# Refining a minibinder against an Alphaproteobacteria cold shock domain-containing protein

Target sequence: MRQGKVKWYNGKKCFGFITPDTPNENGNTDDVFVHSSSLKAAGIRFLNENDIVEFEEEVRNDKLSATTITLIQRDEESARRFQERRAERRRAIEDRKQREEKSTRRGFAFWKK

Starting binder sequence: SPPPSPEEEARGAAYAIATLIYLVKQGKIEEARNLIKEFKKSDFAEVGELLERIYEEMKKAME

Every structure and binding outcome described here comes from computational prediction, and none has been measured.

## P3E, Y22D and L35F

The binder's Pro3, in a loop, has no lasting contact with the target. Tyr22, on helix 1, hydrogen-bonds to target Glu58 and rests against it and Arg60, while Leu35, on helix 2, meets target His35. Do these substitutions give firmer predicted binding than the starting design has?

Yes, the modelled binding is firmer, and this variant becomes the baseline. Phe35 reaches target Phe33 as well as His35, plausibly because a broad ring suits that aromatic patch. Glu3 grazes target Asn10 and Lys13. Asp22 keeps the Arg60 contact but gives up the hydrogen bond and sits near the like-charged Glu58. With three changes at once, none can claim the gain.

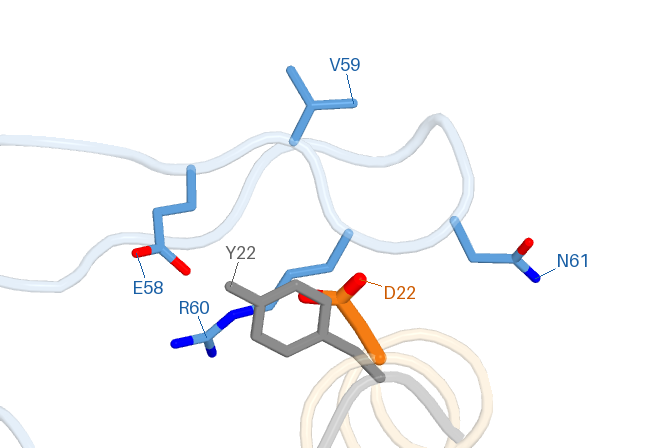
Y22D beside target Glu58, Val59, Arg60 and Asn61, with the old side chain gray, the new one orange and the target's residues blue. Dashes in these pictures mark polar contacts in a single prediction; only those that persist from model to model count as bonds in the text.

## E8Q and R11E

On helix 1, Glu8 lies against target Trp8 and hydrogen-bonds to it. Arg11 rests on target Phe17 and Asp31, forming a salt bridge with the latter despite the nearby positive Lys7. Does this variant retain less predicted affinity than the baseline?

Yes, it is predicted to retain less. Gln8 and Glu11 still touch the target's rings, but the hydrogen bond and salt bridge are gone. Reversing the charge that faces Asp31 is a likely contributor.

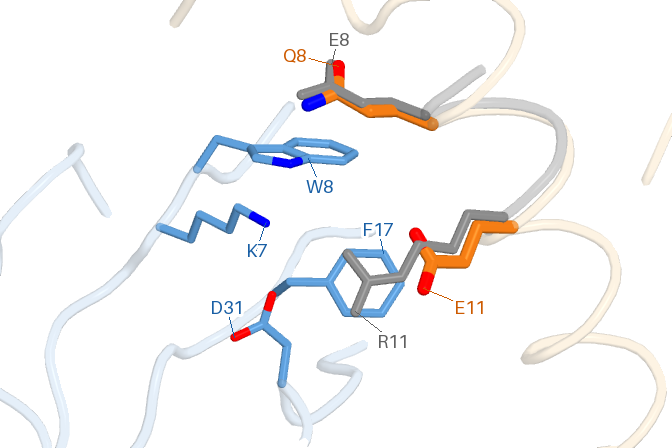
R11E and E8Q with target Lys7, Trp8, Phe17 and Asp31.

## L23Y and E38D

Leu23, on helix 1, only brushes target Arg60. Glu38, on helix 2, contacts target His35 and forms a salt bridge with Lys40. Would these substitutions change the computed binding?

Yes, it comes out stronger, and both join the baseline. Tyr23 settles against Arg60, and the backbone of binder Ala18 gains a hydrogen bond to target Asn61. The shorter Asp38 keeps His35 but loses the salt bridge. Aromatic rings pair well with arginine's flat, charged tip, which may account for the gain, though the two changes are not separated.

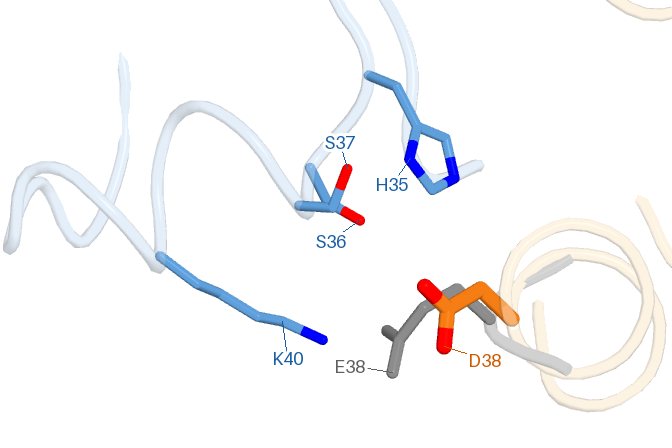
E38D with target His35, Ser36, Ser37 and Lys40.

## A14W and A18V

Both alanines are on helix 1: Ala14 skims target Lys63, while Ala18 sits against it and makes that backbone bond to Asn61. If we swap in larger side chains, does the modelled grip change?

Yes, the binder is predicted to lose some hold. Trp14 now leans on Lys63, and Val18 contacts Arg60 and Asn61 without the hydrogen bond. The added bulk may keep the helix from seating as well.

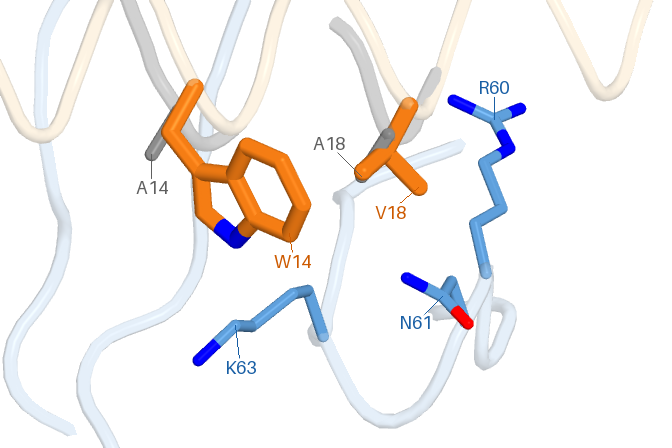
A18V and A14W with target Arg60, Asn61 and Lys63.

## I21Q, F35R and F39L

Ile21, on helix 1, touches target Asn61. On helix 2, Phe35 covers target Phe33 and His35, and Phe39 covers Cys14, Phe15 and His35. Is this variant expected to bind more firmly than the baseline?

No, it is predicted to bind far less firmly. No reliable bound arrangement emerges, so its contacts are unknown. Removing two rings from an aromatic surface, and putting a charge in place of one, is a plausible cause.

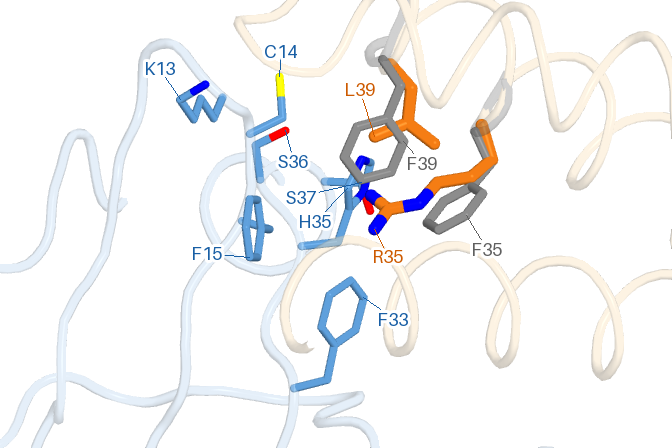
F39L and F35R laid onto the earlier design's pose, with target Lys13, Cys14, Phe15, Phe33, His35, Ser36 and Ser37.

## R11F and D43E

Arg11 links helix 1 to target Phe17 and Asp31. Asp43, in a binder loop, lies against target Lys12, and their backbones share a hydrogen bond. Does the variant give up any predicted affinity?

Yes, a great deal, and the model cannot place the binder with confidence. Phenylalanine cannot form the salt bridge to Asp31, and the longer Glu43 might disturb the loop. Either could contribute.

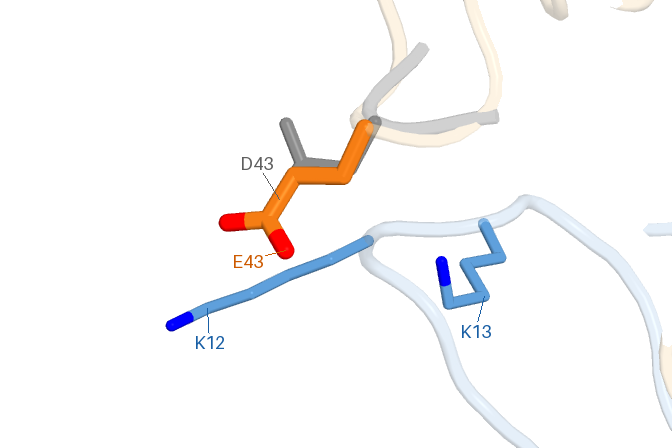
D43E with target Lys12 and Lys13.

## E9A and Y23R

On helix 1, Glu9 forms a salt bridge with target Lys13, and Tyr23 rests on target Arg60. Would the modelled binding be any different with these two replaced?

Yes, it is predicted to be much weaker. Ala9 makes no lasting contact, and Arg23 brings a positive charge close to Arg60. Binder Pro4 also loses target Asn10, and binder Phe39 loses target Cys14. Removing an attraction while adding a repulsion probably explains the drop.

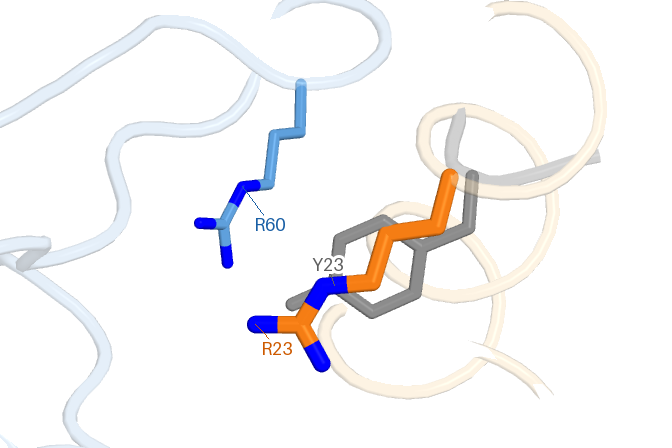
Y23R with target Arg60.

## R11Y and A16S

Arg11 pairs with target Asp31 and lies over Phe17, while Ala16, further along helix 1, just reaches target Phe33. If we swap in tyrosine and serine, does the predicted hold change?

Yes, it falls sharply, leaving no dependable pose. As with glutamate and phenylalanine at position 11, the positive partner for Asp31 is missing. Serine also favors a helix less than alanine does, so the cause may be shared.

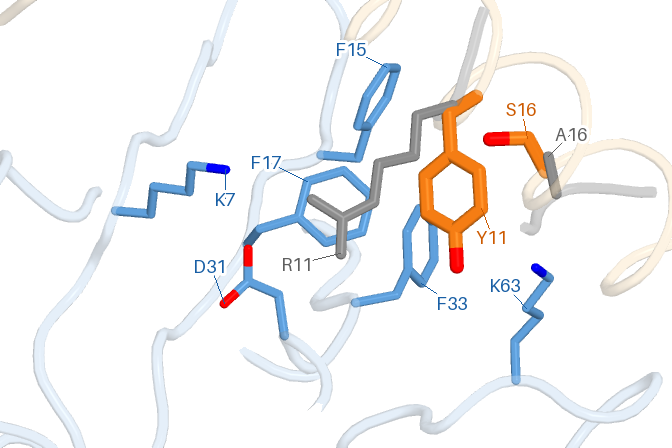
R11Y and A16S with target Lys7, Phe15, Phe17, Asp31, Phe33 and Lys63.

## E8D and S42G

Glu8 touches and hydrogen-bonds to target Trp8, and Ser42, in the loop after helix 2, sits against target Lys13. Do smaller residues here make the computed binding firmer?

No, the prediction is far weaker. Asp8 preserves both interactions with Trp8, while Gly42 leaves Lys13 and only grazes Lys12. Glycine may loosen the loop and aspartate may weaken the helix, but the contacts alone do not explain so large a loss.

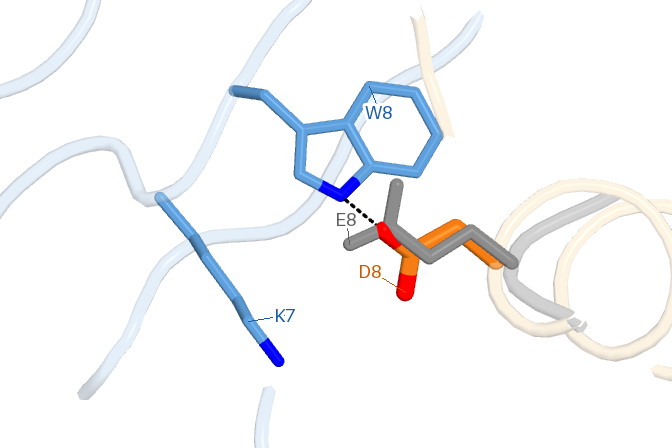
E8D with target Lys7 and Trp8.

## E3Q, Y23E and F35L

In the current baseline, Glu3 forms a salt bridge with target Lys13, Tyr23 meets target Arg60, and Phe35 spans target Phe33 and His35. Does this variant keep less of the predicted affinity?

Yes, far less, and its position on the target is uncertain. It removes a salt bridge and two aromatic rings together. Glu23 could in principle attract Arg60, but any such benefit appears too small to compensate.

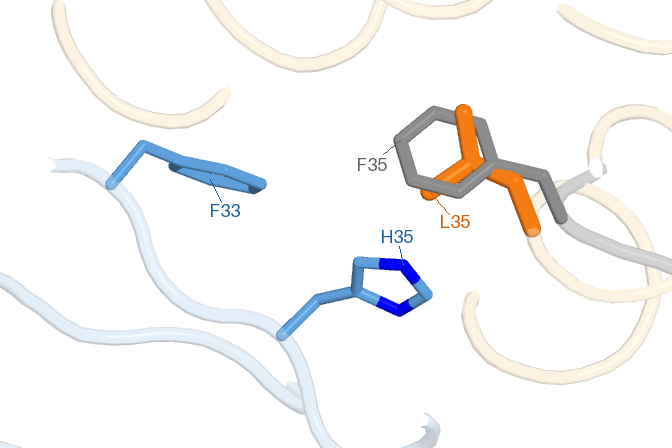
F35L with target Phe33 and His35.

## I17T and Q26K

Ile17 and Gln26 both belong to helix 1, and neither keeps up a contact with the target. Would replacing them alter the predicted binding?

Yes, the model has it binding more strongly, and both are carried into the baseline. Thr17 still makes no lasting contact, Lys26 lightly touches target Glu58, and binder Ala18 loses its backbone bond to target Asn61. A positive charge might ease the repulsion between Glu58 and binder Asp22, but the contacts offer little explanation.

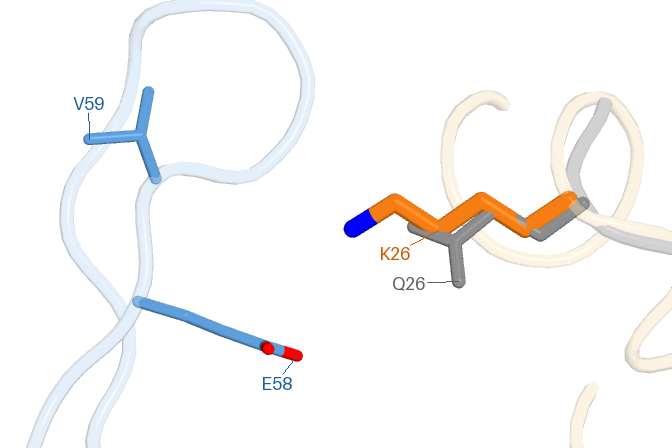
Q26K with target Glu58 and Val59.

## F35M and F44R

Phe35 lies on target Phe33 and His35, and the loop residue Phe44 lies on target Lys13 and Phe15. If we swap both out, does the modelled hold change?

Yes, it is predicted to weaken greatly, with no trustworthy complex to inspect. Methionine lacks the flat ring, and Arg44 would bring a positive charge toward Lys13. Both seem poor matches for these sites.

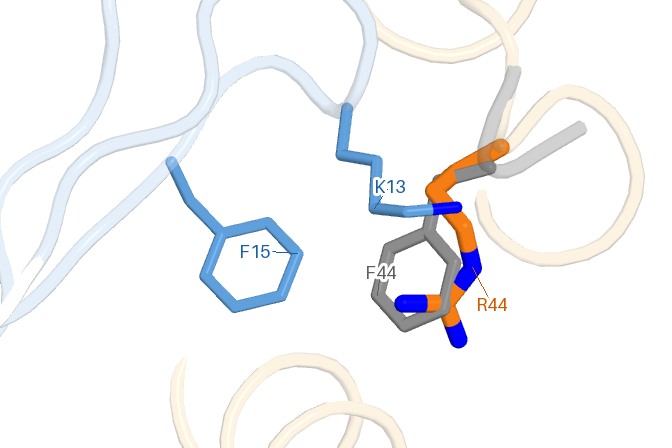
F44R with target Lys13 and Phe15.

## A18N, K28M and S42T

Ala18 sits against target Lys63, the loop residue Lys28 has no regular target contact, and Ser42 touches target Lys13 and Cys14. Is firmer binding predicted for this variant?

No, binding is predicted to be much weaker, and no clear pose is found. Asn18 and Thr42 enlarge small interface residues, so crowding is possible. For position 18, that would fit the earlier variant containing valine.

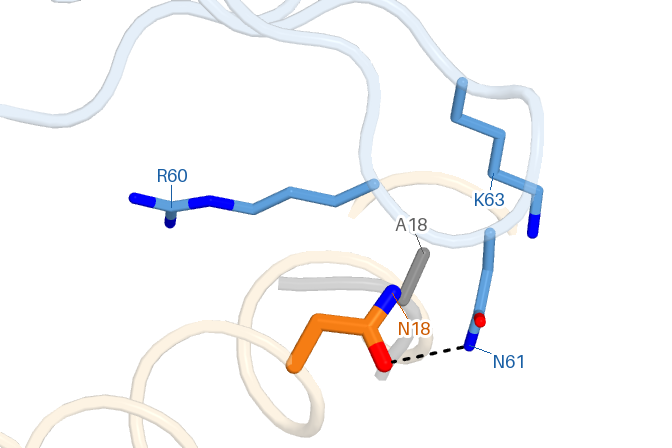
A18N with target Arg60, Asn61 and Lys63.

## S1I and K26H

Ser1, at the binder's tip, brushes target Tyr9, Asn10, Asn48 and Arg85. Lys26 makes only its glancing contact with target Glu58. Does this variant have less predicted affinity than the baseline?

Yes, it is computed to have much less. Ile1 grazes only Arg85, and His26 loses touch with the target. Losing the charge near Glu58 may matter, but such faint contacts do not account for the size of the drop.

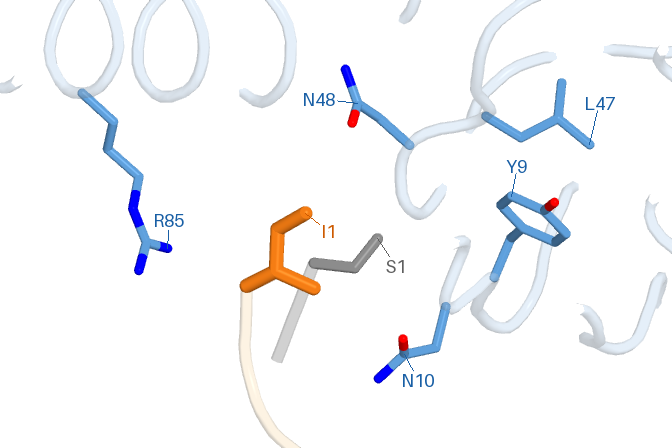
S1I with target Tyr9, Asn10, Leu47, Asn48 and Arg85.

## A18Q, D22E and F35L

Ala18 contacts target Lys63, Asp22 lies against target Arg60 near Glu58, and Phe35 covers target Phe33 and His35. Would these substitutions shift the computed binding?

Yes, it is predicted to be far weaker, without a convincing bound structure. Position 18 again grows, position 35 again loses its ring, and Glu22 could carry its charge closer to Glu58. Their effects cannot be told apart.

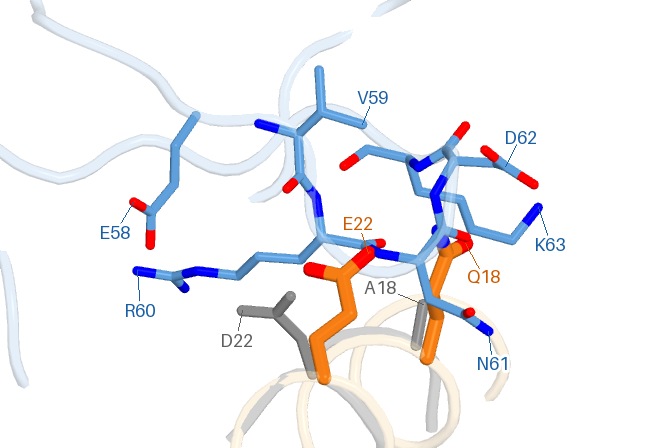
A18Q and D22E laid onto the earlier design's pose, with target Glu58, Val59, Arg60, Asn61, Asp62 and Lys63.

## E8R and F35L

Glu8 rests on target Trp8, and Phe35 on target Phe33 and His35. If we swap in arginine and leucine, does the predicted grip change?

Yes, the modelled binder loses some hold. Arg8 still meets Trp8, but Leu35 reaches only His35. Binder Pro4 also loses target Trp8, and binder Phe39 loses target Cys14. Leucine's missing contact with Phe33, also absent in the starting design, suggests that the ring helps, though Arg8 may share responsibility.

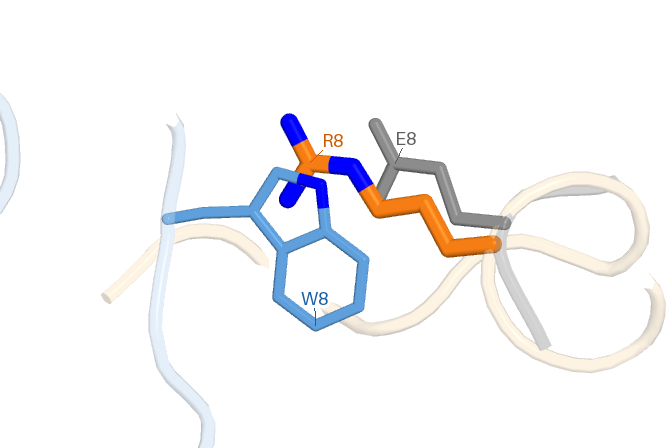
E8R with target Trp8.

## The best design

The best design combines P3E, I17T, Y22D, L23Y, Q26K, L35F and E38D. It has a confidently modelled interface and is predicted to bind far better than the starting design.

Final binder sequence: SPEPSPEEEARGAAYATATLIDYVKKGKIEEARNFIKDFKKSDFAEVGELLERIYEEMKKAME

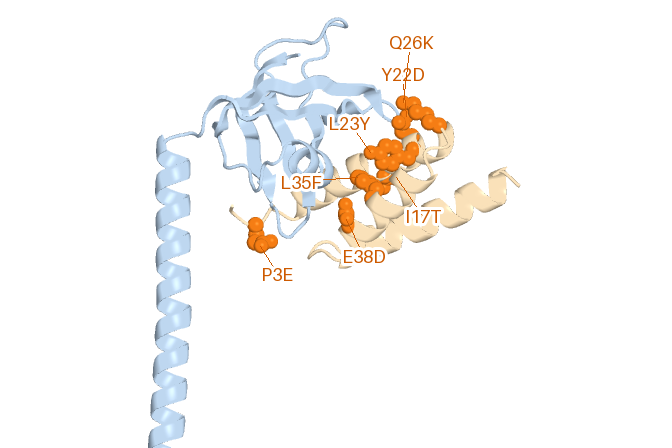
The whole final complex, with the target pale blue, the binder pale orange and the side chains that differ from the start as orange spheres.

## What this target wants

The predictions favor aromatic side chains over the target's Phe15, Phe17, Phe33 and His35, supplied by binder Tyr15, Phe35, Phe39 and Phe44. Tyr15 is never varied and the others change only alongside further substitutions, so each position's importance is an inference.

Around those rings, the models favor complementary charges: binder Arg11 for target Asp31, binder Glu9 for target Lys13 and, more tentatively, binder Lys26 near target Glu58. They also favor binder Tyr23 against target Arg60, Glu8 against target Trp8, a small Ala18 beside target Lys63, and Ser42 and Asp43 along target Lys12 to Cys14.

The predictions argue against removing the binder's interface rings, replacing Arg11, enlarging Ala18, changing Ser42 to glycine or threonine, and pointing positive charges at the target's Arg60 or Lys13.